Residue replacements in a nanobody against a Pseudomonas abietaniphila DUF3077 protein

A glutamate flanked by an isoleucine and a lysine marked the helical binding site on the target, the DUF3077 domain-containing protein of Pseudomonas abietaniphila. All complexes described here were computer models, and all binding outcomes were predictions drawn from them rather than measurements.

Target sequence: MVTLNEEPFLPSAALDAAEKALKNLRSCISPTQALHTSIAVEDTVKGLKLSGVITDEQAKRLYLLFETTLEIMLRDLAGKEDGPRQFP

Starting nanobody: QVQLVESGGGVVQPGRSLRLSCAASGSLSNILVMGWYRQAPGKQRELVASIIVGLGSTNYADSVKGRFTISRDNSKNTMYLQMNSLKPEDTAVYYCYARKKRDPDSDPLEAVDYWGQGTQVTVSS

Structure prediction before any mutation:
Amino acid sequence: MVTLNEEPFLPSAALDAAEKALKNLRSCISPTQALHTSIAVEDTVKGLKLSGVITDEQAKRLYLLFETTLEIMLRDLAGKEDGPRQFP
Amino acid sequence: QVQLVESGGGVVQPGRSLRLSCAASGSLSNILVMGWYRQAPGKQRELVASIIVGLGSTNYADSVKGRFTISRDNSKNTMYLQMNSLKPEDTAVYYCYARKKRDPDSDPLEAVDYWGQGTQVTVSS
């Protein structure tokens, strides 16, 4: 993934962890799996911040990337609602 | 900053129904997802049903499709899980779950995943 390499403020250890988290999220095949995986992704960013590897601004940028990725995946992976739906 | 309280659990015979409720309170703006997890003894926690709030779409684990229905009542800040045709395999502690959309001005260490305390469902003859 090259999107994270456009962020000159990420140290290489944070870049590696973020790329792995992004790959894990993007490899999900269902909304259920994506949502469950996103909990671990959130923990990854929190861990990087708590250990002092990234700044507040870097953490906010990673959260935005991961949240946007999750929303796209939930939309793309979501089927229609289970059960009947009426159209006007 | 979000509190979730489950109710409606109990002991029922196979084939019967239960309805779980989850009352949400606190700072309820920007909820992205609400849902139900369950955890049976010795097993990992499993996401069984969810609503993506902005899309309105619902998702279910394969093991409960066609039997469970998730819904919301926005006027009461309450989410429900209607569980029909219950099986012994559905025996678990059921947890209400919510994910907030992160506020860009918030502390990066603030949690966005919120959990209730759980309600026991036991399906036994």

Numbering runs sequentially along each chain, without an antibody scheme. The glutamate, target E42, initially formed a salt bridge with R102 in the binder's CDR3. That loop also reached target Y63, E67 and E71, while CDR1, CDR2 and the framework covered target L35, I39 and L74. Each round altered the binder and was compared with the working design, the best up to that point.

Round 1. The N59L, K101E variant was predicted to bind far less tightly than the starting design. N59 in CDR2 had rested against target P31, and K101 in CDR3 had formed a salt bridge with target E71. The variant could not be placed reliably, and neither replacement could be singled out.

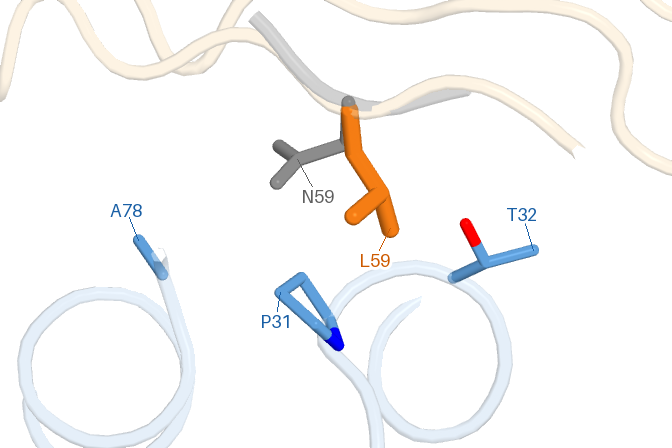
N59L near target P31, T32 and A78, overlaid on the earlier pose, with the old side chain gray, the new one orange and target residues blue. Only one of the repeated predictions is pictured each time, with dashes for its possible hydrogen bonds; the text follows the consensus of the predictions, so the two can differ.

Round 2. Upon V33I in CDR1, the complex was predicted to form less readily. Isoleucine kept valine's contact with target L35 and also reached L74. Since the added contact brought no benefit, the larger side chain may have crowded this hydrophobic patch.

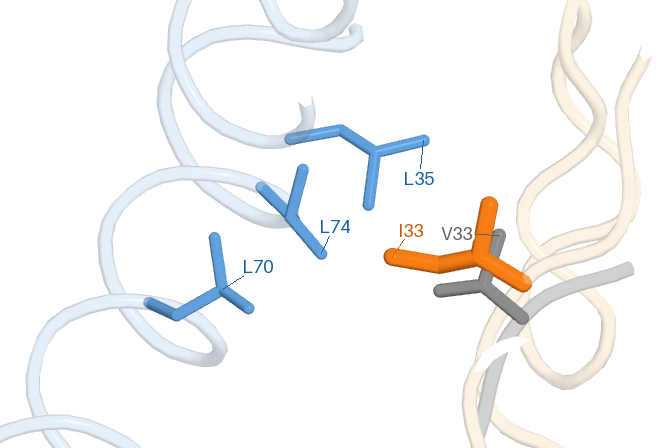
V33I with target L35, L70 and L74.

Round 3. For P108V in CDR3, the computed call was better. Proline had touched target D56, A59 and K60 and made a backbone hydrogen bond to Y63; valine lay against K60 and L64. Binder R99 gained a salt bridge with target E42 and binder L32 reached target L74, although K101 and L109 lost some packing. Removing the rigid proline may have let the loop settle differently. P108V entered the working design.

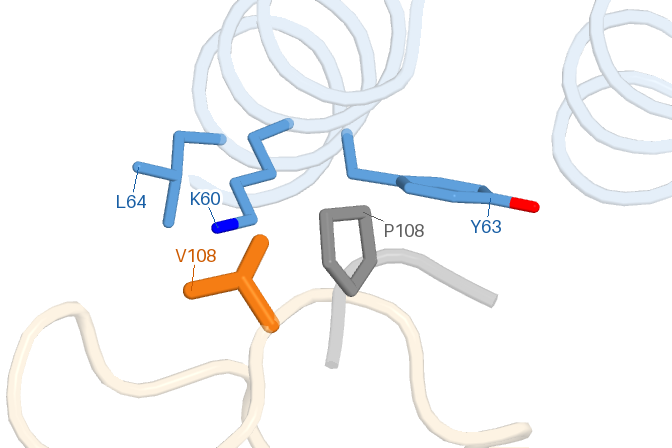
P108V with target K60, Y63 and L64, the old binder overlaid on the new pose.

Round 4. The Y97R, R102D variant was expected to bind much more weakly and had no dependable pose. Y97 had covered target I39, while R102 had paired with target E42 and lain along Y63 and E67. An aspartate facing those glutamates and an arginine beside the nonpolar I39 were both plausible liabilities.

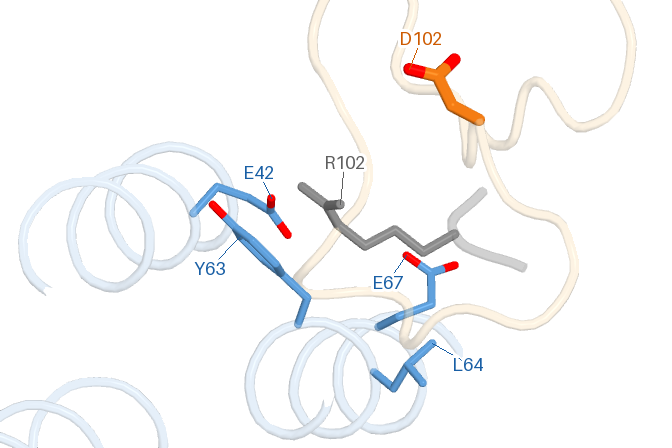
R102D overlaid on the earlier pose, with target E42, Y63, L64 and E67.

Round 5. Upon D113N in CDR3, the modeled complex formed about as readily. Asparagine removed a negative charge near target E42 and only grazed E42 and I39. Binder R99 lost its hydrogen bond to target S38 and its packing with E42, possibly offsetting that relief. The replacement was not kept.

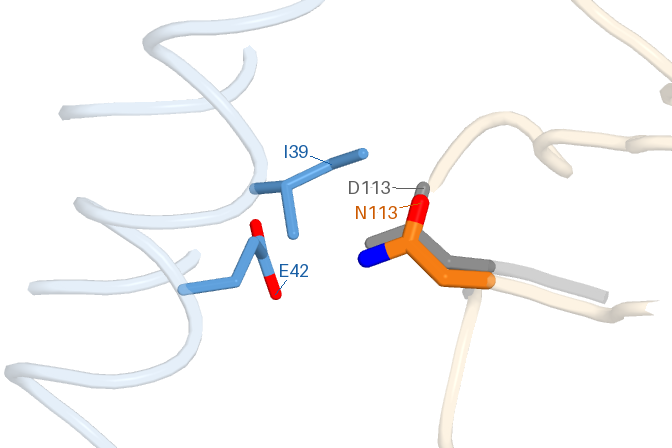
D113N with target I39 and E42.

Round 6. L55R in CDR2 drew a computed call of worse. Leucine had lightly touched target L74, R75 and A78. Arginine merely brushed D82, without a salt bridge, and binder L32 lost contact with target E71. A positive charge was perhaps ill suited to the neighborhood of R75.

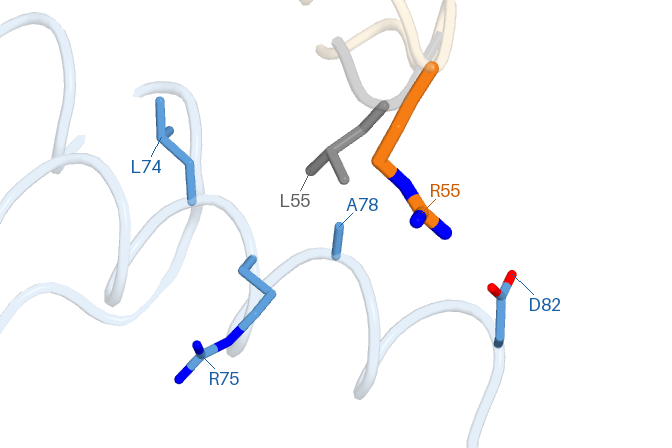
L55R with target L74, R75, A78 and D82.

Round 7. The S57L variant was predicted to bind far less tightly. Leucine pressed against target A78, which this CDR2 serine had only skimmed. However, binder Y37 lost its hydrogen bond to target H36, and binder L47 and L32 lost contact with target L35 and E71, respectively. The added bulk may have pried the framework away.

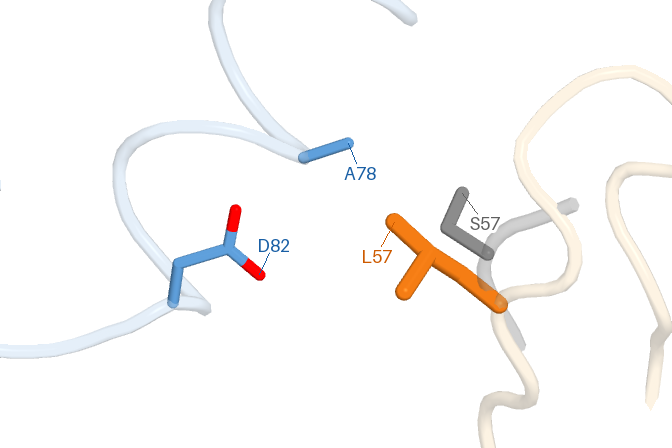
S57L with target A78 and D82.

Round 8. With K101R and V112Y, the complex was expected to form much less readily. K101 had paired with target E71, and V112 in CDR3 had sat against target E42. Both side chains grew and might have crowded the interface, but no trustworthy pose emerged to show this.

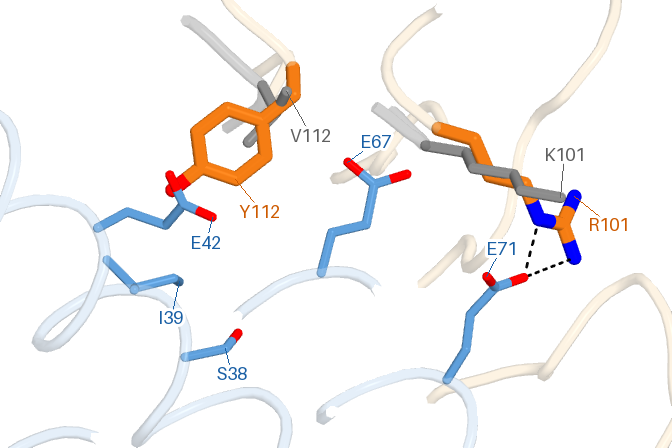
K101R and V112Y with target S38, I39, E42, E67 and E71.

Round 9. For Y97A, the computed call was far worse, and the binder could not be positioned reliably. Alanine removed the ring that had lain against target I39. Located at the base of CDR3, that ring may also have supported the loop's shape.

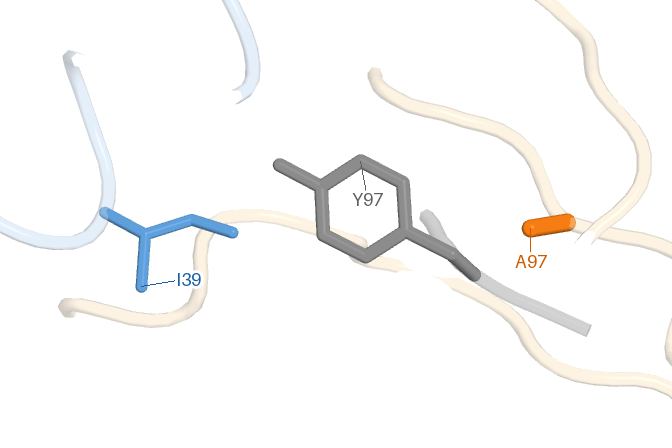
Y97A with target I39.

Round 10. The K101H, V112R variant was predicted to bind much more weakly. H101 gave up the salt bridge to target E71 and scarcely reached E67, whereas R112 bridged to target E42 and E67. The pose shifted, bringing binder R102 near the like-charged target K46 and separating binder L32 from target E71 and L74. The new salt bridges apparently did not compensate.

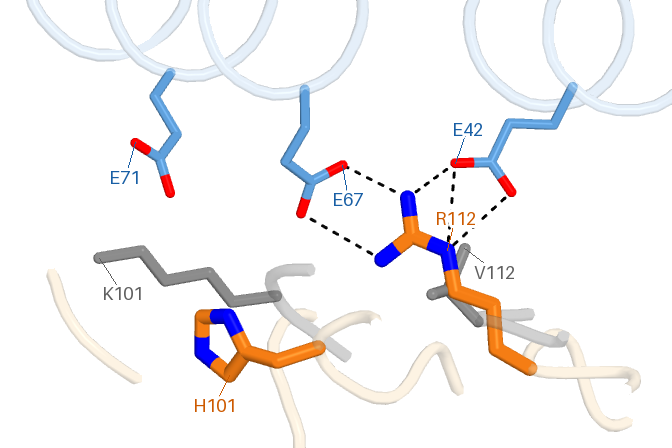
V112R and K101H with target E42, E67 and E71.

Round 11. Upon R102M and D113I, the modeled complex formed less readily. Methionine contacted target K60, Y63 and L64 but could not pair with E42, and isoleucine settled against target I39 and E42. Binder R99 also lost its bonds to target S38 and E67. Exchanging polar interactions for nonpolar packing appeared unfavorable, though the replacements were not separated.

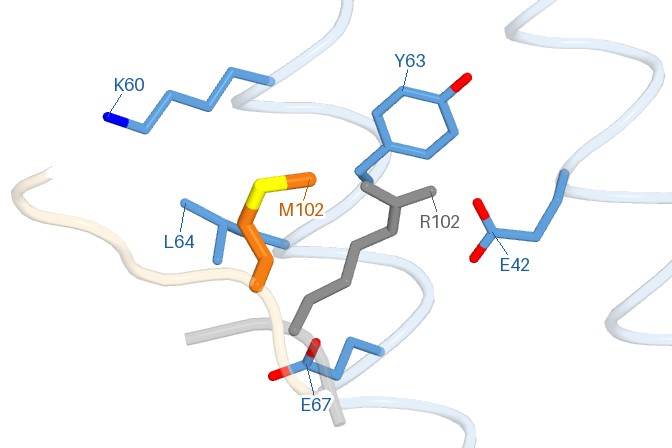
R102M with target E42, K60, Y63, L64 and E67.

Round 12. S106M with D113N received a computed call of better. In CDR3, serine had made no steady contact, and methionine just reached target K60; N113 again removed the charge near target E42. Binder V108 gained contacts with target K49, D56 and A59, while Y97 lost contact with target I39 and R99 loosened as in round 5. Because D113N alone had been neutral, the gain probably required S106M. Both were carried forward.

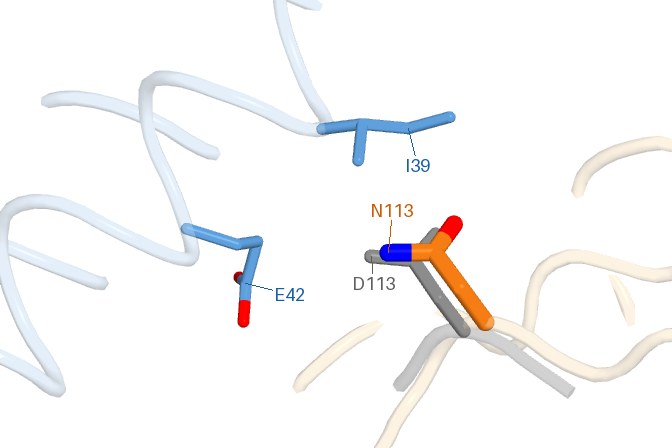
D113N with target I39 and E42.

Round 13. The S57I, R102P variant was expected to bind far less tightly and yielded no reliable pose. Isoleucine added bulk near target A78. Proline removed both the charge that paired with target E42 and the backbone NH available to bond with E67. Either could have been responsible.

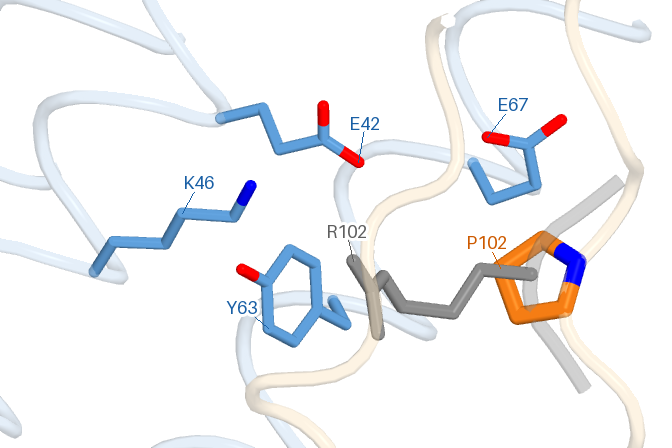
R102P with target E42, K46, Y63 and E67.

Round 14. Upon K101E alone, the complex was predicted to form about as readily, and the working design stood. A salt bridge with target E71 gave way to neighboring like charges. The contacts did not explain this tolerance, but it suggested that the bridge contributed little in this design.

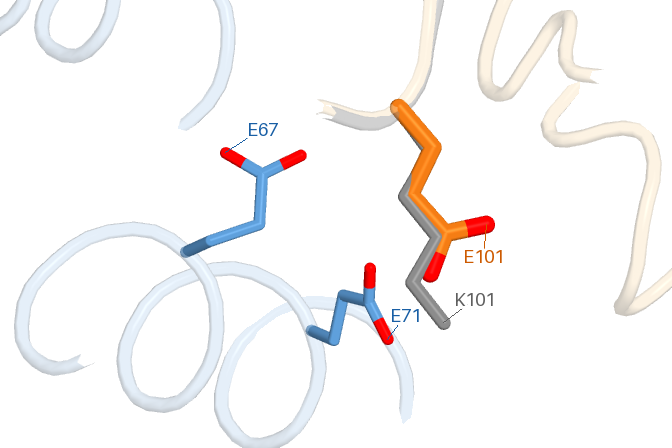
K101E with target E67 and E71.

Round 15. For P104Y in CDR3, the computed call was no real difference. Proline had hardly met target K60, whereas tyrosine lay against Y63 and L64 and hydrogen-bonded with both, as well as with K60 and E67. Binder V108 lost contact with target Y63, so the residues may have competed for that surface. P104Y was not kept.

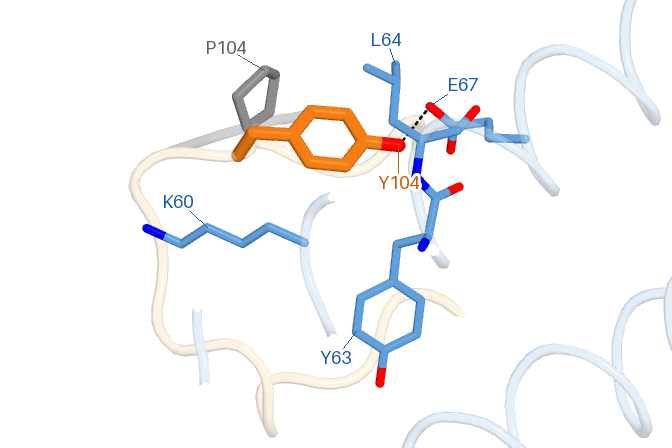
P104Y with target K60, Y63, L64 and E67.

Round 16. The K101E, A111P variant was predicted to bind about as tightly as the working design and was set aside. E101 again lay near target E71 without a salt bridge. Position 111 in CDR3 only grazed target K46 as either residue, consistent with a peripheral role.

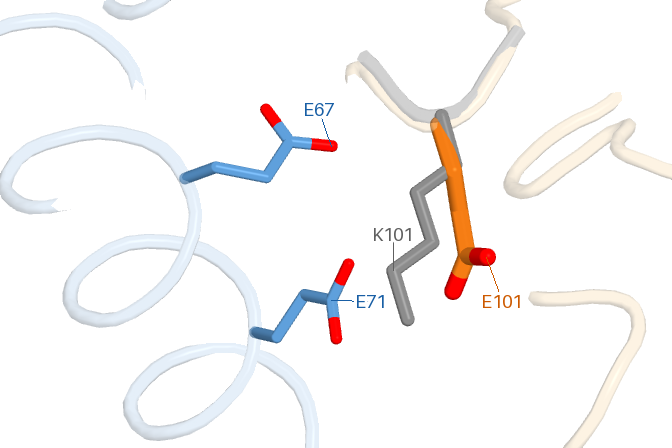
K101E with target E67 and E71.

Round 17. With V33A and K101E, the complex was expected to form more readily. Alanine retained valine's contact with target L35, and binder I52 now reached L35 too; E101 still faced target E71. Given rounds 2 and 14, the likeliest explanation was that a smaller residue 33 allowed a closer fit, although V33A was not tested alone. Both joined the working design.

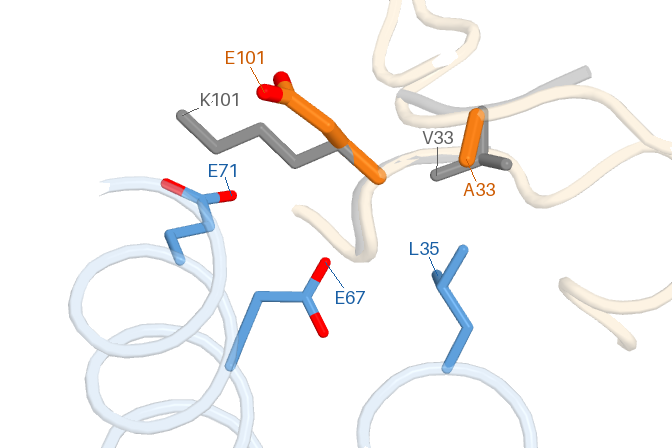
K101E and V33A with target L35, E67 and E71.

Round 18. R102K drew a computed call of worse. Lysine kept the contacts with target Y63 and E67 but lost the salt bridge to E42. Binder N113 gained a hydrogen bond to E42, while I52, V108 and L109 each lost packing. Charge alone seemed insufficient without arginine's reach and broad guanidinium group.

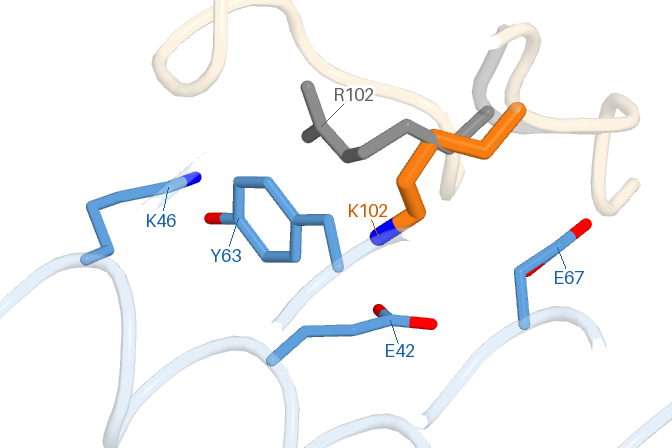
R102K with target E42, K46, Y63 and E67.

The best design overall came from round 17 and carried V33A, K101E, S106M, P108V and D113N. It was predicted to bind far better than the starting nanobody, with a confidently modeled interface.

Final sequence: QVQLVESGGGVVQPGRSLRLSCAASGSLSNILAMGWYRQAPGKQRELVASIIVGLGSTNYADSVKGRFTISRDNSKNTMYLQMNSLKPEDTAVYYCYARKERDPDMDVLEAVNYWGQGTQVTVSS

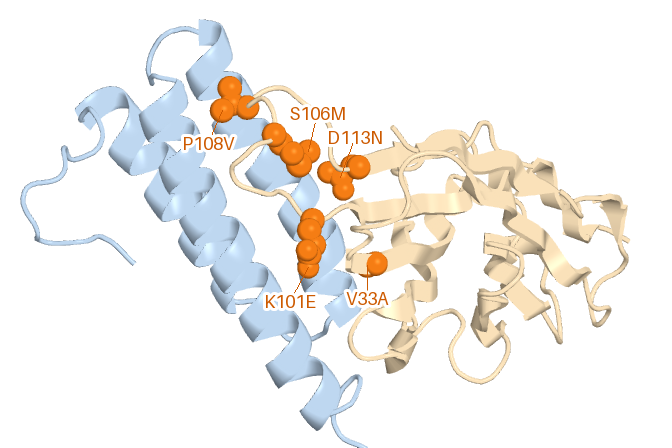
The final complex, with the target pale blue, the binder pale orange and side chains differing from the start as orange spheres.

The predictions favored arginines at binder positions 99 and 102 facing target E42 and E67; every variant that replaced R102 fared worse. They favored valine over proline at 108, which together with L109 covered the target surface around K49, K60 and Y63. Against target L35 and L74, they favored a small residue at 33 among the nonpolar L32, L47 and I52. Binder Y37 and W115 covered target I39, with Y37 also bonding to H36. Tyrosine at 97 appeared worth keeping, even though its direct contact did not persist. Methionine at 106 helped in combination with asparagine at 113, and position 101 tolerated either charge in the later designs. The models argued against added bulk at 33 and 57, arginine at 55 and, less certainly, large residues at 112. Extra contacts were no advantage when they came at the expense of existing ones.